# Editing a minibinder against a GNAT family N-acetyltransferase

The target was a GNAT family N-acetyltransferase from Rhodobacterales, possibly one domain of it: MTATLRRGGAGDADALARVFRACVLRGAREAYSPAQRLAWAGPAPDPGRWRAKLADTDIRIIEDRGQAVAFAGLKDACFDLLFVHPDHGGRGHARRLHDRLVAEARAAGTRMLTAHASHVSRPVFAHLGWQAGAAAEAARGGVMLGFTVMTLRLELPVQGVQGRTGGSSARPGSSQ

The starting design was a helical minibinder of 74 residues: SEKAYKEAFKEAMKLVDKYSNEKDVDKGFEKAKKKLPEKIEEYRDEIPKEDRKELLDIHLEVIKEILKERKKKQ

Structure prediction before any mutation:
Amino acid sequence: MTATLRRGGAGDADALARVFRACVLRGAREAYSPAQRLAWAGPAPDPGRWRAKLADTDIRIIEDRGQAVAFAGLKDACFDLLFVHPDHGGRGHARRLHDRLVAEARAAGTRMLTAHASHVSRPVFAHLGWQAGAAAEAARGGVMLGFTVMTLRLELPVQGVQGRTGGSSARPGSSQ
Amino acid sequence: SEKAYKEAFKEAMKLVDKYSNEKDVDKGFEKAKKKLPEKIEEYRDEIPKEDRKELLDIHLEVIKEILKERKKKQ
């Protein structure tokens, strides 16, 4: 198994759009209704949206045999992007992405991270050591989607508080 | 192309609307299972097979949920 982790760039927009749609349309089947998933995913892949995200957000990608299979993103201490393609779950991809972005945030002096976890990604963040907070809702494509505010407290670059999470990988089919 | 995806989505939603309003609930779903694949296949030169399957599956799920709710109200 030789999946690689790298930074995302503008050329990845089509791939991220496809991974996102697969996560929403297929990966979130047990957490959201079909109408919710269709409204969230939209009528078409939206590489323009992901090109903008790639320009504005620190995005990391796991690539397996030349294909993007997972990505995560952090902006302004908000870890709102964590997507693992539904056919590539259970392989540690969420942990690799998470740990890389958290390490970068810690090195930059960030003390606290937040995330808006979907019903699918909430247990993933919990397993990675995040604390669940308030439930909230957000509008996507004209429908309301439920999510959970999650927080992670970071120590300065001498590890002291956040322990290791278990070995199970997550299928974060959707996140905001 | 993004244009082809939007057109396929629009056409699929027309069929969802049509068959979700079928008076005979069971026939509505059977008609959808036959017609949605045919409509989406019209885009085979523009939309990859895996994406056409995703489009088909989600639209069938939508109509199935609508018809299931109608049946519960009978």

On the target, the site comprised helical residues R21, A22, L25, R26, R29, P34, A35, R37 and L38, and loop residues S33, P43, A44 and P45. It thus offered nonpolar surface alongside positively charged arginines.

All structures and changes in binding described here were computed, and none was measured. Each variant was built from and compared with the working design, the best one up to that point.

## Variant 1: I58→F

In the binder's third helix, I58 lay against target L25, P34, R37 and L38. Phenylalanine here was predicted to bind much more weakly. No reliable bound arrangement emerged, perhaps because the larger ring was hard to accommodate in these surroundings.

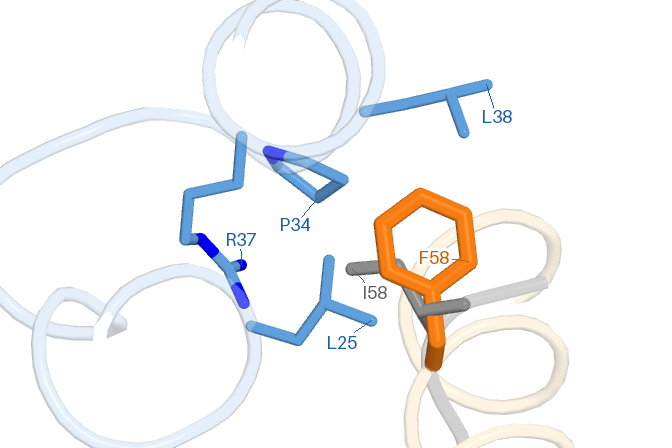
I58→F, with the old side chain in gray, the new one in orange, and target L25, P34, R37 and L38 in blue. Only one of the repeated predictions is pictured each time, with dashes for its possible hydrogen bonds; only those that persist from model to model count as bonds in the text.

## Variant 2: F9→K

Lysine replaced F9, a first-helix residue that rested on target L38 and P43. The variant came out behind in the prediction. K9 kept L38 but lost P43, and binder E54 parted from target R26. A flexible, charged chain probably covered this nonpolar patch less well than a ring.

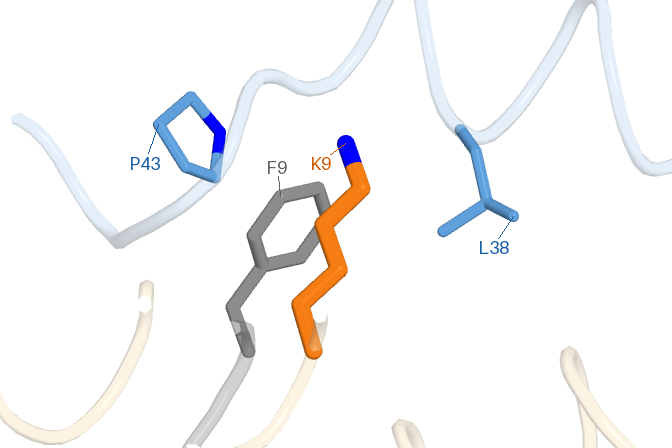
F9→K beside target L38 and P43.

## Variant 3: E61→R

Binder E61 formed salt bridges with target R29 and R37 and touched P34. Changing it to arginine was expected to hurt greatly. The binder could not be placed with confidence, plausibly because a positive charge now faced two others.

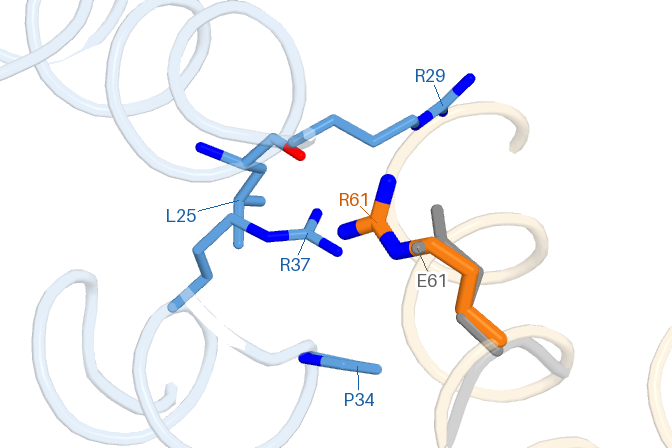
E61→R superimposed on the earlier design's pose, with target L25, R29, P34 and R37.

## Variant 4: F9→L

Binder F9, in contact with target L38 and P43, became leucine. By the score, this was far inferior. The complex was too uncertain to show new contacts, but the result suggested that nonpolar character alone could not replace the ring's size and shape.

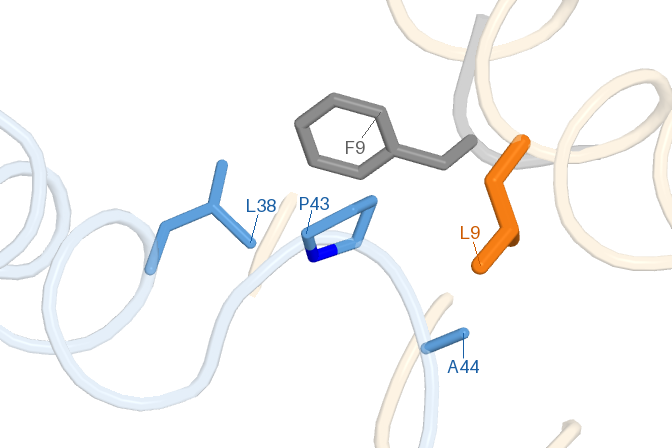
F9→L overlaid on the earlier design's pose, with target L38, P43 and A44.

## Variant 5: E61→L

Leucine took the place of binder E61, the partner of target R29, R37 and P34. The prediction put it far behind, with no dependable binding position. Leucine cannot form salt bridges, so losing the attraction seemed costly even without added repulsion.

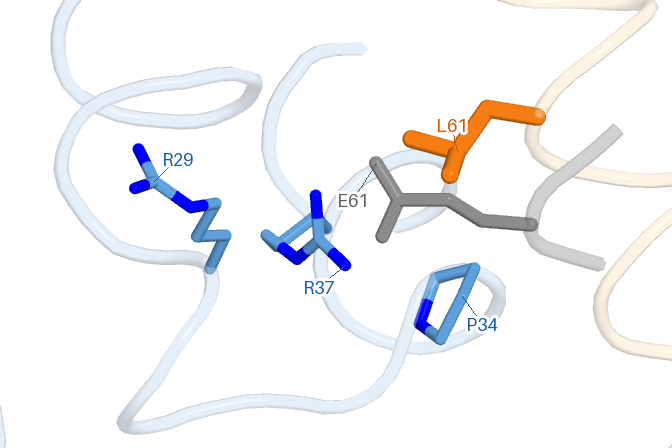
E61→L near target R29, P34 and R37.

## Variant 6: E2→K and I58→F

Binder E2, which grazed target A44 and P45, became lysine, while I58, seated on target L25, P34, R37 and L38, became phenylalanine. The pair was inferior by the score.

K2 formed a salt bridge with target D46, but F58 reached only L25 and P34, and binder H59 lost target L38. The setback was smaller than with I58→F alone, so the new bridge may have partly offset a poorly seated ring.

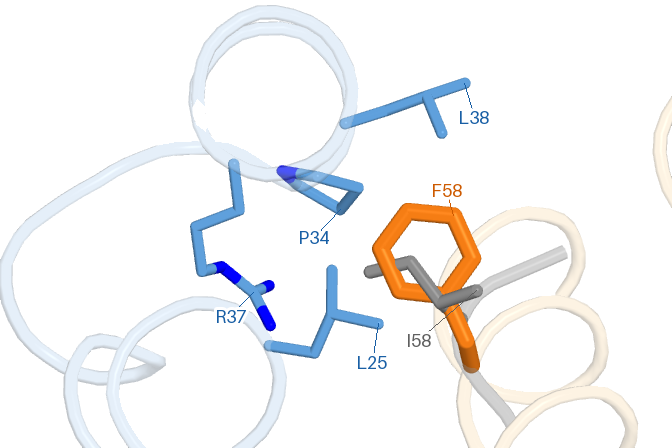
The I58→F edit of this pair, with target L25, P34, R37 and L38.

## Variant 7: Y5→W and I58→L

Tryptophan replaced binder Y5, which lay on target A44 and P45, and leucine replaced I58 against target L25, P34, R37 and L38. Much weaker binding was predicted, and the binder's placement was uncertain. The bulkier ring, the altered branching or both could have spoiled the fit.

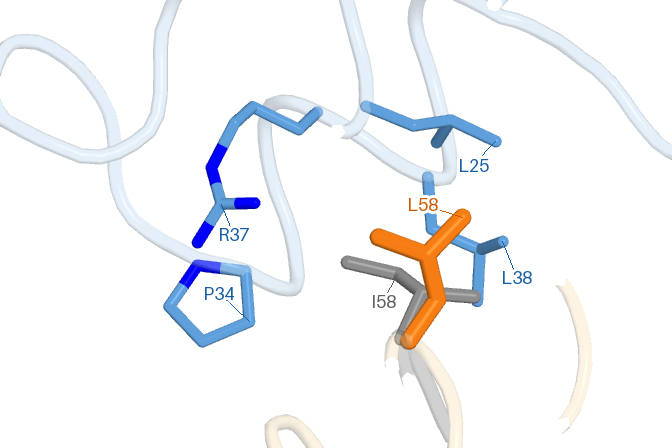
I58→L laid over the earlier design's pose, with target L25, P34, R37 and L38.

## Variant 8: I58→F and H59→N

Binder I58, touching target L25, P34, R37 and L38, became phenylalanine, and its neighbor H59, also touching L38, became asparagine. This combination came out ahead in the prediction and became the working design.

F58 retained all of isoleucine's partners, while N59 made no lasting target contact. Binder E2 gained target A44, F9 lost P43, and E61 and V62 eased away from P34. Since I58→F alone had fallen far behind, the smaller neighbor may have given the ring room to settle. H59→N was never tried alone.

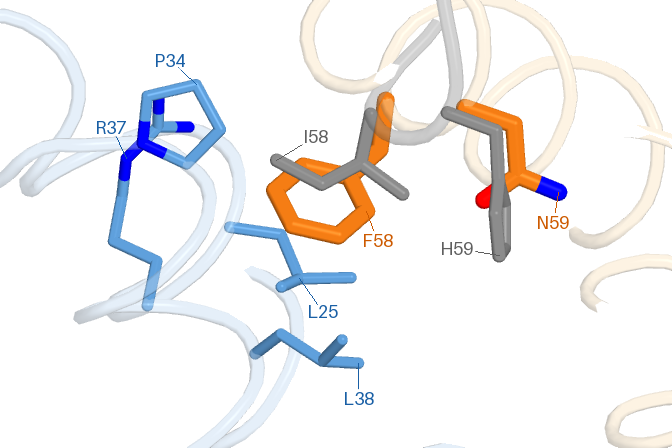
I58→F and H59→N with target L25, P34, R37 and L38.

## Variant 9: E2→Q and E61→T

Binder E2, now against target A44, became glutamine, and E61, paired with target R29 and R37, became threonine. Together the edits were expected to hurt severely. No trustworthy complex resulted. Loss of the salt bridges would fit the earlier E61 variants, although E2→Q could have contributed.

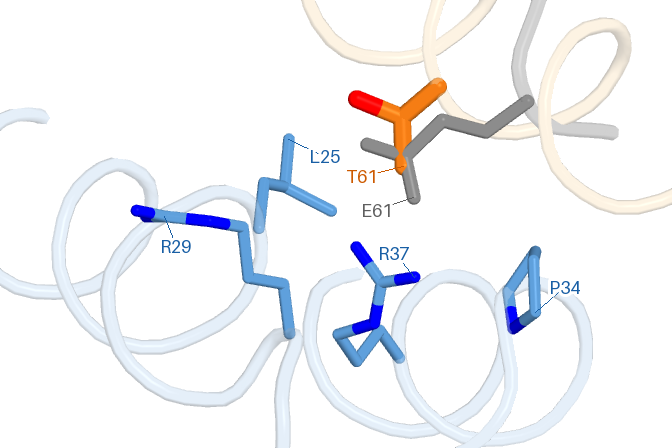
E61→T with target L25, R29, P34 and R37.

## Variant 10: K6→E

The binder's K6, which leaned on target P43, was changed to glutamate. This proved far inferior by the score. E6 still touched P43, and binder F9 and V62 regained target P43 and P34 respectively, but F58 lost target R37. These shifts did not clearly explain so large a drop; negative charge may have been unwelcome near the target's acidic D46.

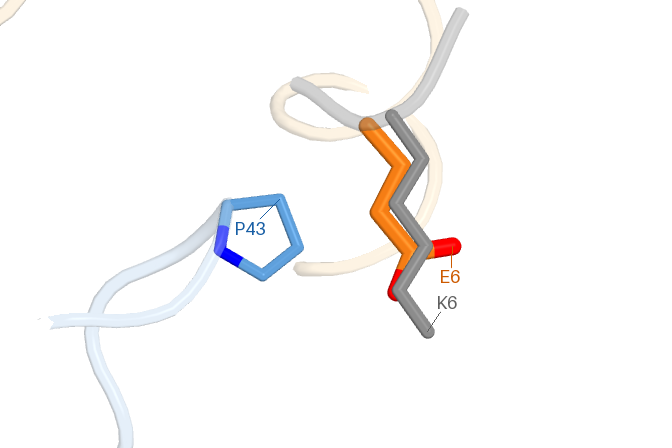
K6→E next to target P43.

## Variant 11: F9→M

Methionine replaced binder F9, which at this stage rested on target L38. The variant was predicted to bind far more weakly. M9 only brushed target R21, L38 and P43. Binder Y5 picked up R21 and P43, and binder M13 reached L38, but E54 lost target R26 and F58 lost target R37. The rigid ring had probably helped set the binder's angle on the site.

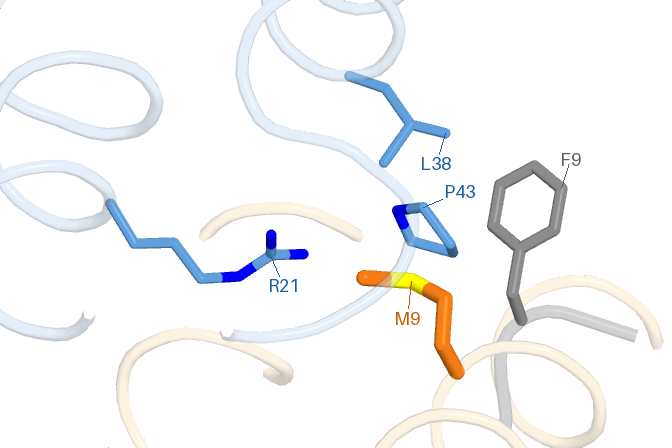
F9→M among target R21, L38 and P43.

## Variant 12: F58→A

Binder F58, spanning target L25, P34, R37 and L38, was cut back to alanine. The result fell far behind in the prediction and had no well-defined bound position. A methyl group was presumably too small to cover that patch.

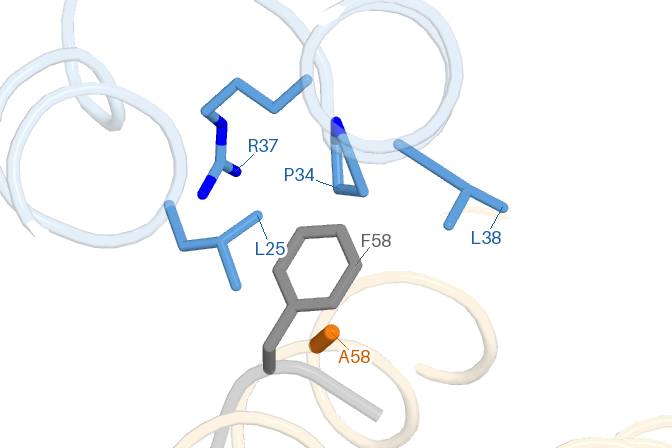
F58→A superimposed on the earlier design's pose, with target L25, P34, R37 and L38.

## Variant 13: F58→W and E65→F

Tryptophan replaced binder F58 on the same patch, and phenylalanine replaced E65, which touched target P34. These edits were expected to hurt substantially, and the binding arrangement was unresolved. Crowding around P34 was plausible, but neither edit could be singled out.

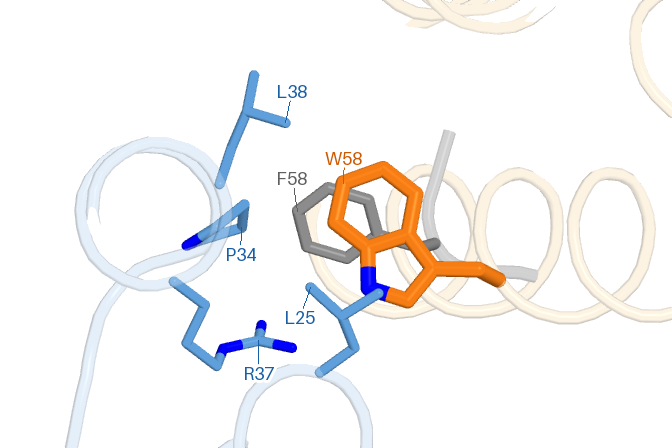
F58→W facing target L25, P34, R37 and L38.

## Variant 14: E69→K

E69, farther along the binder's third helix, had no persistent target contact and was changed to lysine. The variant was superior by the score, and the edit was carried forward. K69 also stayed clear of the target, although binder E61 regained target P34. The contacts offered no clear explanation, and the effect may have been indirect.

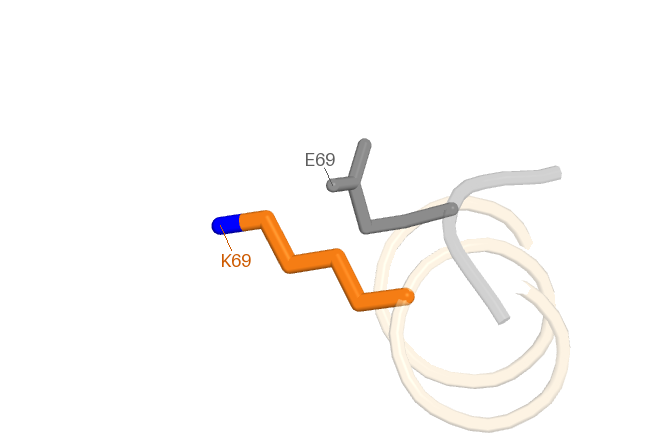
E69→K, with no target residue near enough to be drawn.

## Variant 15: V62→L

Leucine replaced binder V62, which only skimmed target P34. Tighter binding was predicted, and this became the working design. L62 sat against P34, probably because the longer nonpolar chain closed a gap. Binder E2 also no longer lay near the like-charged target D46.

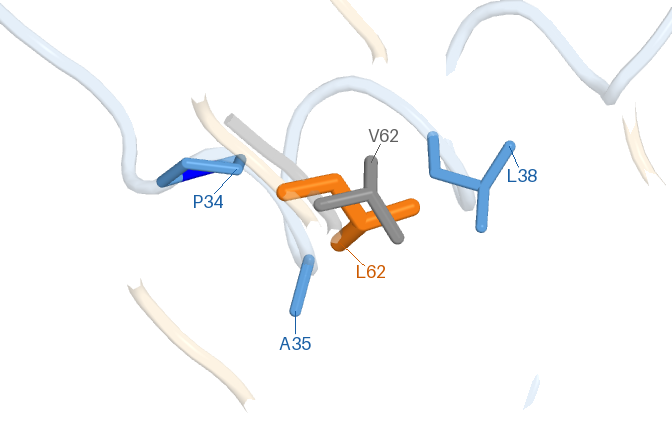
V62→L with target P34, A35 and L38.

## The final design

The best design overall carried I58→F, H59→N, V62→L and E69→K: SEKAYKEAFKEAMKLVDKYSNEKDVDKGFEKAKKKLPEKIEEYRDEIPKEDRKELLDFNLELIKEILKKRKKKQ

It came out far ahead of the starting design in the prediction, and its interface was modelled with confidence.

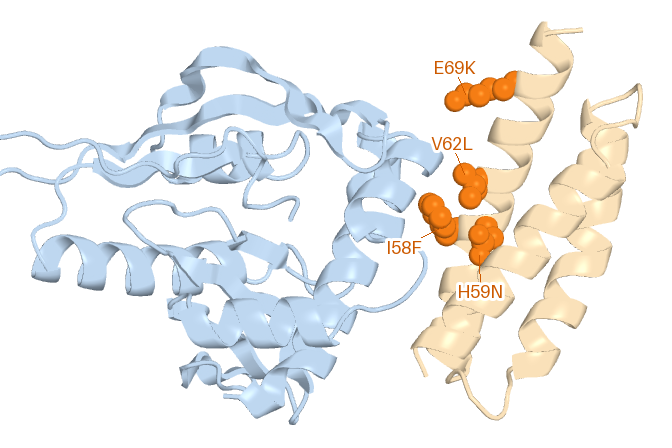
The whole final complex, with the target in pale blue, the binder in pale orange and the side chains changed from the start as orange spheres.

## What this target wanted from a binder

The predictions favored a nonpolar third-helix core, with binder F58 across target L25, P34, R37 and L38, and L62 on P34. Phenylalanine at 58 was favored only alongside N59, and alanine appeared too small. Beside this core, they favored glutamate at 61, paired with target R29 and R37; every variant lacking it fell far behind. Binder E54 also lay on target L25 and R26, while E65 touched P34 and hydrogen-bonded to the backbone of target A35.

On the first helix, the predictions favored phenylalanine at 9, over target L38 and P43, rather than lysine, leucine or methionine. Binder Y5 and K6 covered the target loop around A44. Away from the interface, lysine was preferred to glutamate at 69. The predictions argued against glutamate at 6 and, less conclusively because they appeared only in paired edits, against tryptophan at 5 or 58, leucine at 58 and phenylalanine at 65.